Any binder for this site on YdaS, the antitoxin of the YdaST toxin-antitoxin system from Burkholderiales, faces a mixed chemical problem. Exposed hydrophobic side chains lie among lysine, arginine and acidic residues, so an antibody must cover the greasy surface without stranding the neighbouring charges. All structures and outcomes described here are predicted by computation, and none has been measured.

Target sequence: MDQFANTVIDRLGGTSAVARICECKPPSVHQWRTDGIPKPRLQFLRVAYPKAFEGLDHLKPAQPVAA

Starting antibody Fv: VH: QVQLPESGPRLVKPSETLSLTCSVSGESVNNSLYAWTWIRQHPGKGLEWIGNIFHKGVPVYSPSLKTRLTISIDTSKNQFYLRLNSATAADTAVYYCARIGGVGGPKDYDYWIMDVWGQGTTVTVSS VL: DIVMTQSPLSLPVTPGEPASISCRSSQSLLDYKGNNDLDWYLQKPGQSPQLLIYLASKRASGVPDRFSGSGSGTYFTLKISRVEAEDVGVYYCMQTVQPLYTFGQGTKVEIK

Here is the predicted structure of the unmutated complex.
Amino acid sequence: MDQFANTVIDRLGGTSAVARICECKPPSVHQWRTDGIPKPRLQFLRVAYPKAFEGLDHLKPAQPVAA
Amino acid sequence: QVQLPESGPRLVKPSETLSLTCSVSGESVNNSLYAWTWIRQHPGKGLEWIGNIFHKGVPVYSPSLKTRLTISIDTSKNQFYLRLNSATAADTAVYYCARIGGVGGPKDYDYWIMDVWGQGTTVTVSS
Amino acid sequence: DIVMTQSPLSLPVTPGEPASISCRSSQSLLDYKGNNDLDWYLQKPGQSPQLLIYLASKRASGVPDRFSGSGSGTYFTLKISRVEAEDVGVYYCMQTVQPLYTFGQGTKVEIK
């Protein structure tokens, strides 16, 4: 289960909405909820719909922060 | 089989607009499985990414060029374009167009690379 | 911007010798799925660049086994186990973790 992908997909209006935006099939987008958003789709969505990605740094793989 | 010849003027005067065309054959520029990119290479130097254009005509630009740069698509001609305003000698380079597409696997590829390149065209910005 | 720094910038070799090129990034190239979004390209003399390695370590189709990539995060290495004459050219690392893509300066590999 990919919490980052689920949040982005839901903010964009759900599985069918994202499938229309990316011009792909809804079952593919549904699978992204488990496997994560493919990089090509992620890069497109970040550029086209930047507001869907606001405040999501806490859902990414952790990076060390300088103490 | 996919080919991406670049074309446009080889000499551009300072302050004029640098305009290039990438003519795509063997694939539709409107195909959502791909994105299209411009890359340049200054004389005796390395590669510099200029910008991409995604399906639906959504561009992304290098920050250093953004204020002067337009990338666009014409689906009826199956071409995409580079337009760089207010050219200077620093814009002298070989310009490449390329396709960004998936490396192997299912039709919803997990990773994109520049898989097809044009042959490059030299543009000189000089008085 | 993510700055990519290659070393060395010039690498003269004798055929049959190993070669090693490093690439360092100013920020981590790990994407949110834990992949290293680092690719290696070769530009042979008079040619357009061609992909050698993607995702830090995966060889592109048709690339010989003598090419290998490794590394993670901010430091990456391309190795050629036995350089051949056809391997001359300029090698570039490239990051694709963000839409602003950047190349290293290039490493010119030449015979001698």

Numbering runs sequentially along each chain. Antibody residues are marked heavy-chain or light-chain, and all others belong to the target. Each mutant is made from, and compared with, the best design so far, called the parent.

Heavy-chain K107Q removes a positive charge from a CDR-H3 position that has no stable contact with the target. The modelled interface is essentially unchanged, and the parent is kept. Glutamine finds no partner either, suggesting that this side chain matters little.

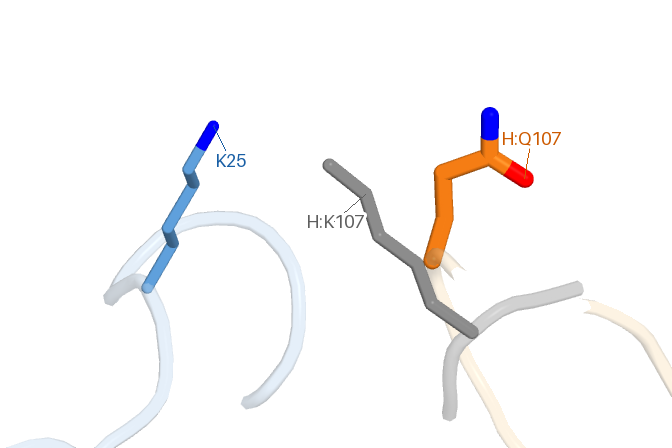
Heavy-chain K107Q near target Lys25, with the old side chain gray, the new one orange and target residues blue. The close-ups each come from a single predicted structure, whose polar contacts are dashed; some don't hold up in repeat predictions, and the text doesn't count them.

The next mutant joins heavy-chain F54Y/H55R/W112Y to light-chain Y32F. In the parent, heavy-chain Phe54 rests on Gln43, Phe44 and Val47, heavy-chain His55 hydrogen-bonds to the Ile21 backbone, and heavy-chain Trp112 covers Pro40. Light-chain Tyr32 lies against Phe4, Leu42 and Pro61 and hydrogen-bonds to the Ile37 backbone. The modelled interface deteriorates sharply, leaving no reliable pose. Losing the tyrosine hydroxyl may contribute, but the substitutions cannot be separated here.

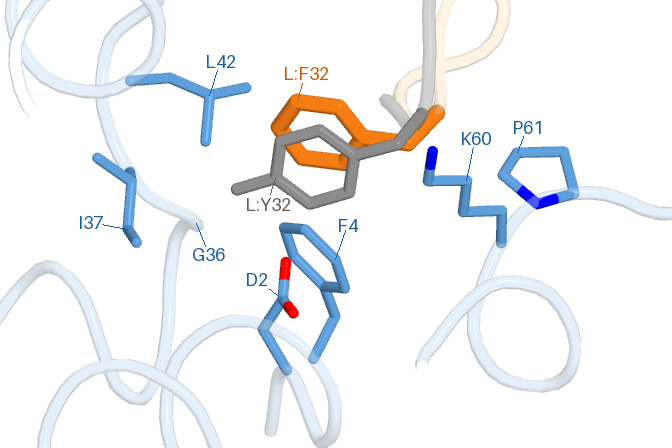
Light-chain Y32F overlaid on the parent's pose, with target Phe4, Ile37, Leu42 and Pro61.

Heavy-chain S32D places a carboxylate in CDR-H1, where serine grazes Cys22, Glu23 and Arg41. A severe deterioration follows, and the antibody's placement becomes uncertain. Aspartate might have paired with Arg41, but repulsion from Glu23 or crowding probably prevails.

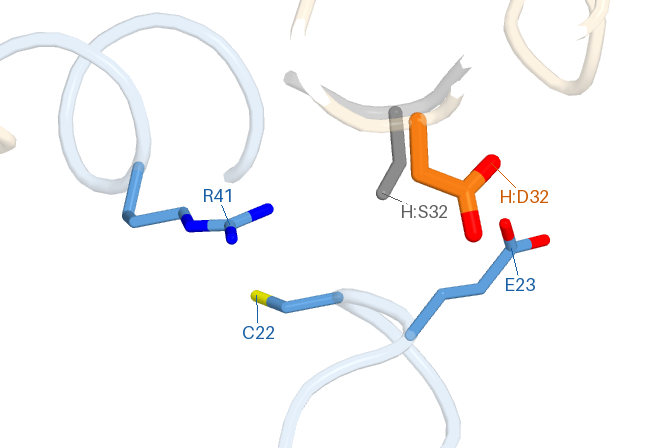
Heavy-chain S32D overlaid on the parent's pose, with target Cys22, Glu23 and Arg41.

Heavy-chain K56F is paired with light-chain G34I. The lysine leans on Ile21 and forms a salt bridge with Glu23, while the glycine has no persistent contact. The modelled interface deteriorates greatly, with no dependable pose. Phenylalanine cannot supply the salt bridge, and a branched residue could strain CDR-L1, so either may be responsible.

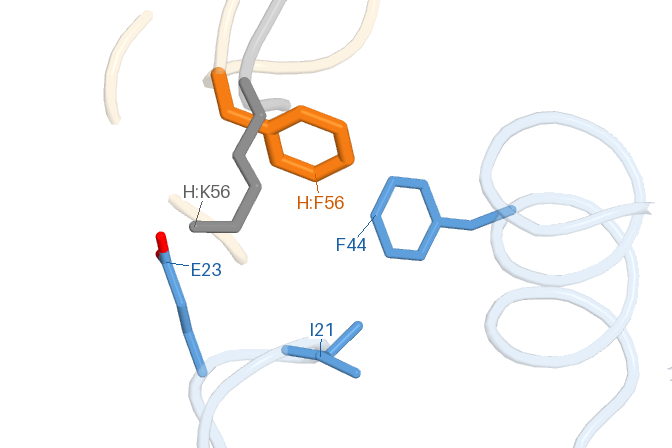
Heavy-chain K56F overlaid on the parent's pose, with target Ile21, Glu23 and Phe44.

Heavy-chain W112Y, now alone, exchanges the indole over Pro40 for a phenol. This causes a large deterioration, and the complex cannot be modelled with confidence. No contacts are available to explain it, but the substitution could by itself account for the earlier result that included it.

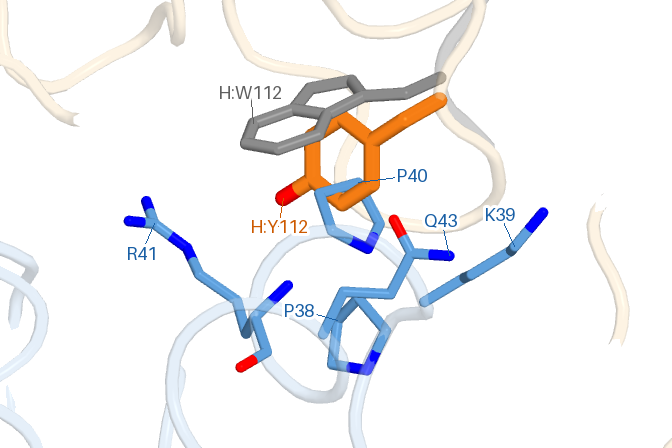
Heavy-chain W112Y overlaid on the parent's pose, with target Lys39, Pro40 and Gln43.

Light-chain L30E/D31F alters a leucine that brushes Gln63 and an aspartate with no regular target contact. The modelled interface deteriorates markedly and lacks a trustworthy pose. These residues may help shape the loop that presents light-chain Tyr32.

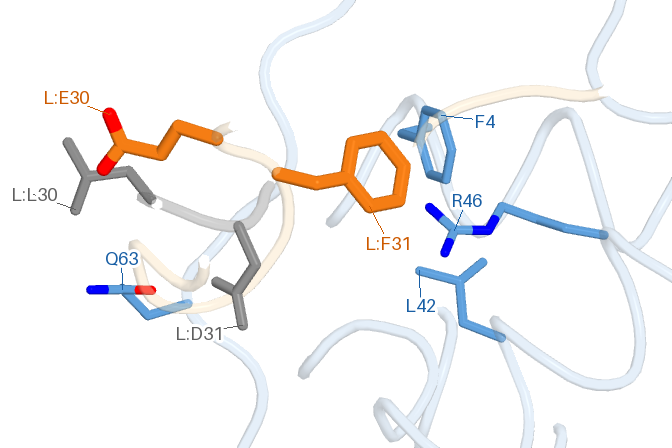
Light-chain L30E/D31F, with target Phe4, Leu42, Arg46 and Gln63.

Heavy-chain W112A cuts the side chain on Pro40 back to a methyl group. The modelled interface improves, and this mutant becomes the parent. Alanine sits against Lys39, and heavy-chain Asp108 gains contact with Pro38, although heavy-chain Tyr111 eases off Lys39. Removing a rigid ring plausibly lets CDR-H3 settle more comfortably. Size alone is an insufficient explanation, since tyrosine fares worse than tryptophan.

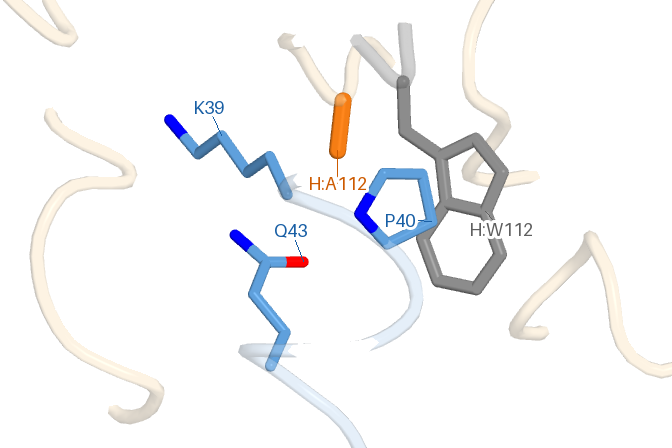
Heavy-chain W112A, with target Lys39, Pro40 and Gln43.

Heavy-chain L33V/G102H/A112R is combined with light-chain Y32T. The leucine lies on Arg41, the glycine has no lasting contact, and the alanine meets Lys39. The tyrosine now hydrogen-bonds to Asp2 and the Ile37 backbone while covering Phe4 and Leu42. The modelled interface deteriorates steeply, and no pose is credible. Threonine probably cannot span the tyrosine's site, and arginine beside Lys39 may add repulsion.

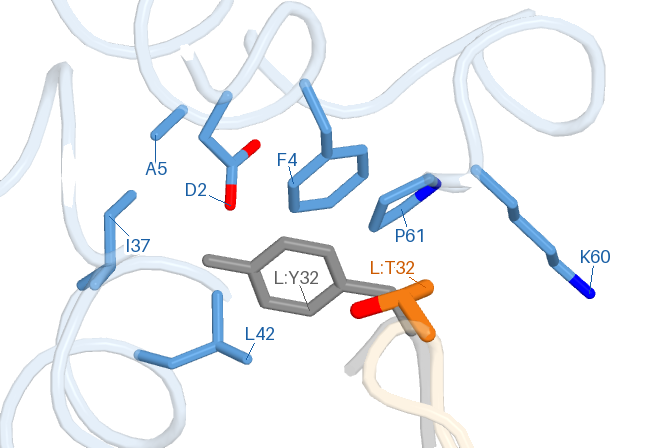
Light-chain Y32T overlaid on the parent's pose, with target Asp2, Phe4, Ile37 and Leu42.

Heavy-chain F54H/Y111K comes with light-chain K33R/T96K. The phenylalanine covers Phe44 and Val47, and the tyrosine skims Lys39 and Pro40. The lysine hydrogen-bonds to the Ile37 backbone, and the threonine to Lys39 and Gln43. Here the deterioration is severe, with no settled pose. New lysines near Lys39 are a likely burden, though no substitution is isolated.

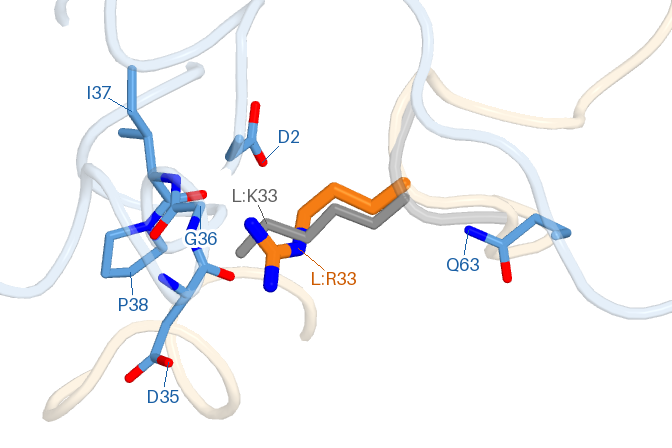
Light-chain K33R overlaid on the parent's pose, with target Asp35, Gly36 and Ile37.

Heavy-chain L33P/G102D/D110S accompanies light-chain Y32D. These replace the leucine on Arg41, the non-contacting glycine, an aspartate lightly touching Ile37 through Lys39, and the tyrosine on Phe4 and Leu42. The modelled interface deteriorates drastically, and its geometry becomes uncertain. A carboxylate should suit the hydrophobic patch beside Asp2 poorly, while proline could distort CDR-H1.

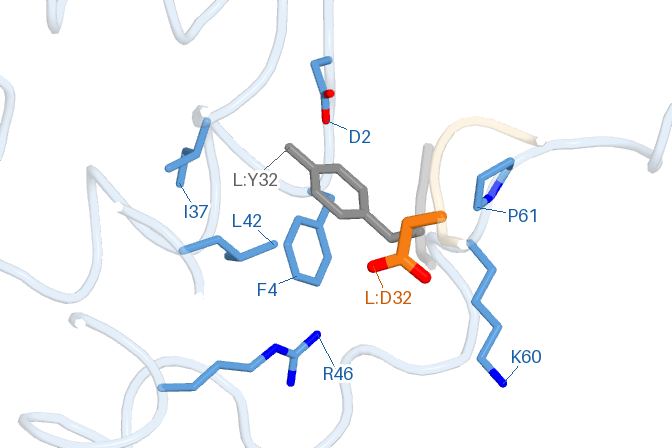
Light-chain Y32D, with target Asp2, Phe4, Ile37 and Leu42.

Heavy-chain F54Y with light-chain K33L changes the ring on Gln43, Phe44 and Val47 and the lysine lying along Gly36 and Ile37. The modelled interface deteriorates, so the parent stands. Tyrosine keeps the ring's contacts, but leucine only skirts the target loop and loses the hydrogen bond to Ile37. Light-chain Thr96 also loses its bond to Gln43, and light-chain Pro99 leaves Val47. These losses probably matter, although either substitution could contribute.

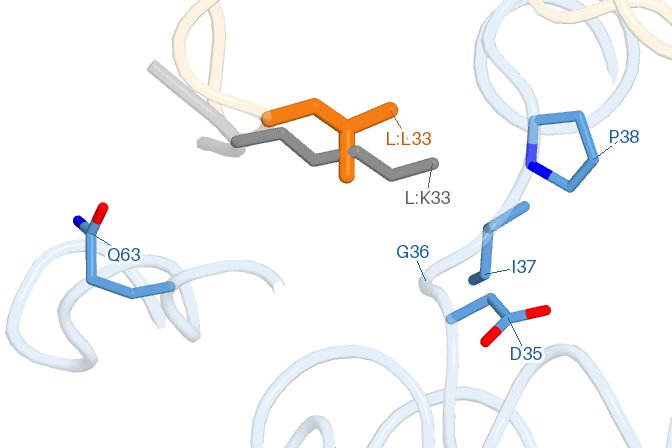
Light-chain K33L, with target Asp35, Gly36 and Ile37.

Heavy-chain G102K and light-chain Y32G add a side chain at a non-contacting position and remove the one bridging Asp2, Phe4, Ile37 and Leu42. The result is a large deterioration without a reliable pose. Uncovering that patch is a plausible cause, but the new lysine could also disturb CDR-H3.

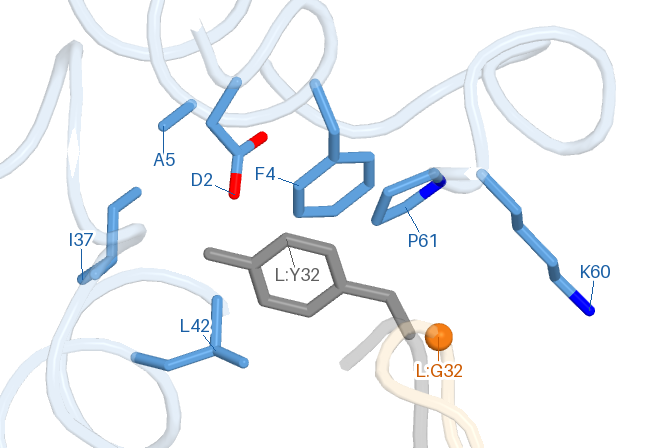
Light-chain Y32G overlaid on the parent's pose, with target Asp2, Phe4, Ile37 and Leu42.

Heavy-chain L33M/H55L/K56F is tested with light-chain G34H. The leucine touches Arg41, the histidine bonds to the Ile21 backbone, the lysine pairs with Glu23, and the glycine has no steady partner. The modelled interface deteriorates substantially, and the antibody cannot be placed securely. CDR-H2 may have become too nonpolar for this edge of the site, though the other substitutions confound that reading.

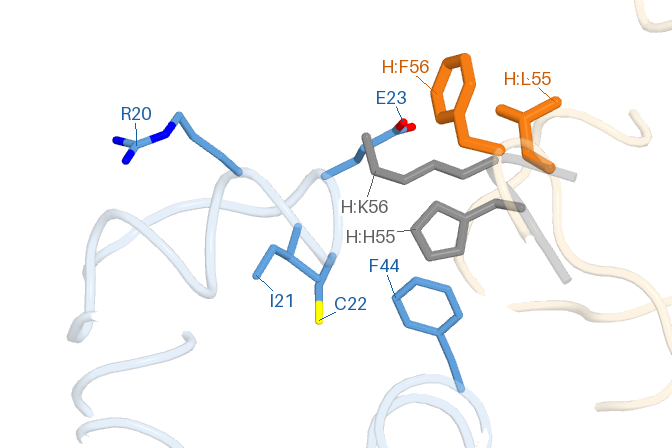
Heavy-chain H55L/K56F overlaid on the parent's pose, with target Ile21, Cys22, Glu23 and Phe44.

Light-chain T96S/Q98R modifies CDR-L3, where threonine hydrogen-bonds to Lys39 and Gln43 and glutamine has no consistent contact. This pair improves the modelled interface and is carried forward. Serine retains a backbone hydrogen bond to Lys39, arginine finds no stable partner, and a few contacts elsewhere lapse. The contacts do not explain the gain.

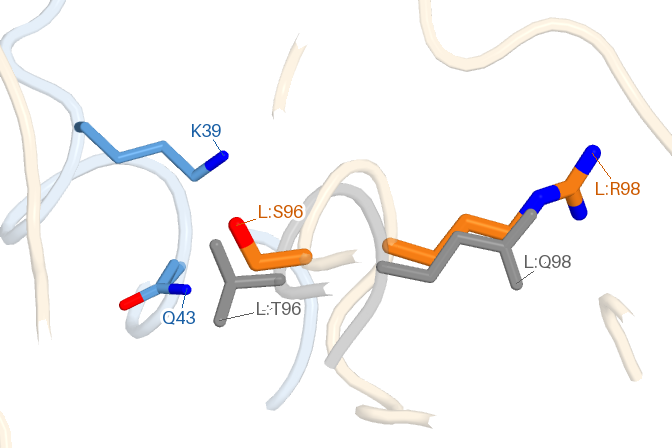
Light-chain T96S/Q98R, with target Lys39 and Gln43.

Heavy-chain A112E lengthens a residue that now only just reaches Lys39, Pro40 and Gln43. The modelled interface holds about level, and alanine is retained. Glutamate rests on Lys39 and Pro40 without forming a salt bridge, and light-chain Tyr32 regains Asp2. A flexible acidic side chain appears acceptable in this basic neighbourhood.

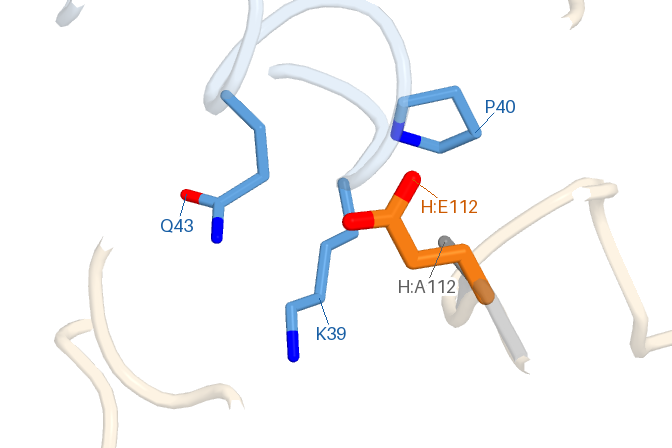
Heavy-chain A112E, with target Lys39, Pro40 and Gln43.

Heavy-chain F54Y/A112E replaces the same alanine together with the phenylalanine on Gln43, Phe44 and Val47. The modelled interface deteriorates sharply. Tyrosine preserves the ring's contacts, but glutamate lies on Pro40 and Gln43, and light-chain Tyr101 loses its hydrogen bond to Gln43. Since A112E alone is neutral, adding F54Y is costly in this background, perhaps through crowding around Gln43.

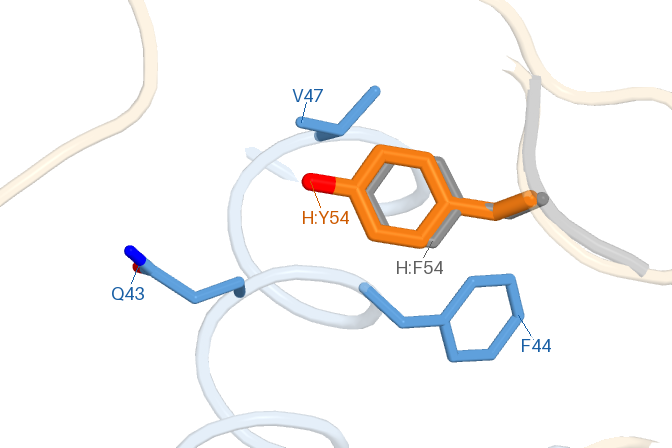
Heavy-chain F54Y, with target Gln43, Phe44 and Val47.

Heavy-chain N30S/F54Y/A112E is combined with light-chain Y101I. Besides the phenylalanine and alanine just described, this replaces an asparagine grazing Glu23 and the tyrosine bonded to Gln43. The modelled interface improves, and the mutant is adopted. Heavy-chain Tyr54 keeps its partners, heavy-chain Glu112 lies on Lys39 and Pro40, and the serine still grazes Glu23. The isoleucine makes no stable contact, and heavy-chain Lys56 loses its salt bridge. Removing the light-chain ring may relieve crowding around Gln43, but its effect cannot be separated from that of N30S.

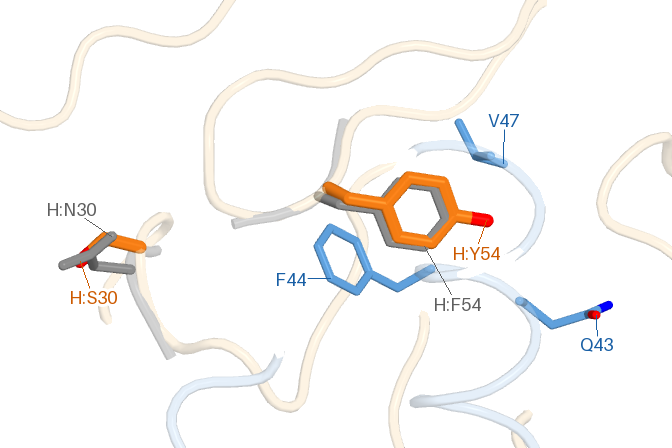
Heavy-chain N30S/F54Y, with target Gln43, Phe44 and Val47.

This mutant is the best design overall, with a confidently modelled interface that is far better than the starting one. It carries heavy-chain N30S/F54Y/W112E and light-chain T96S/Q98R/Y101I.

Final sequence: VH: QVQLPESGPRLVKPSETLSLTCSVSGESVSNSLYAWTWIRQHPGKGLEWIGNIYHKGVPVYSPSLKTRLTISIDTSKNQFYLRLNSATAADTAVYYCARIGGVGGPKDYDYEIMDVWGQGTTVTVSS VL: DIVMTQSPLSLPVTPGEPASISCRSSQSLLDYKGNNDLDWYLQKPGQSPQLLIYLASKRASGVPDRFSGSGSGTYFTLKISRVEAEDVGVYYCMQSVRPLITFGQGTKVEIK

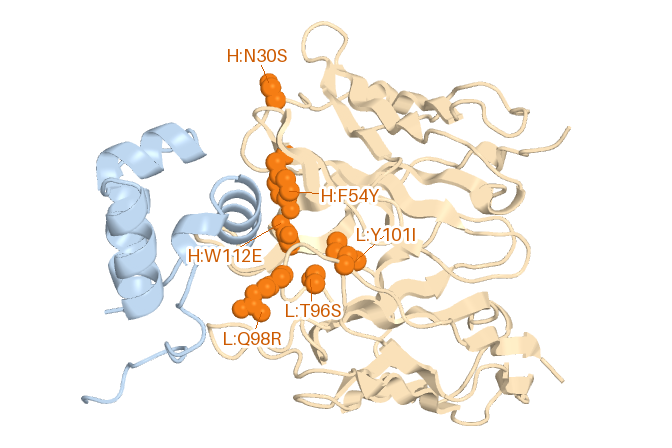
The final complex, with the target pale blue, the antibody pale orange and side chains that differ from the start as orange spheres.

The predictions favor hydrophobic cover on two patches. An aromatic ring at heavy-chain 54, supported by heavy-chain Val58 and Val60 and light-chain Pro99, covers the Gln43, Phe44 and Val47 surface. Light-chain Tyr32 covers Phe4 and Leu42 while hydrogen-bonding to Asp2 and Ile37. Every mutant replacing it fares poorly, though none changes it alone.

Around these patches, the models favor polar partners: heavy-chain Ser32 for Cys22 and Arg41, heavy-chain His55 and light-chain Lys33 for exposed backbone, and light-chain Asp37 and Ser96 for Lys39. In the final model, light-chain Arg98 pairs with Asp57 despite lying close to Arg46. Heavy-chain 112 is better served by alanine or glutamate than by an aromatic ring.

The predictions disfavor aspartate at heavy-chain 32 and, less conclusively, added positive charge near Lys39 and nonpolar replacements for the backbone-binding residues. Substitutions around Gln43 are best judged together, because tyrosine at heavy-chain 54 is costly in one setting and part of the best design in another.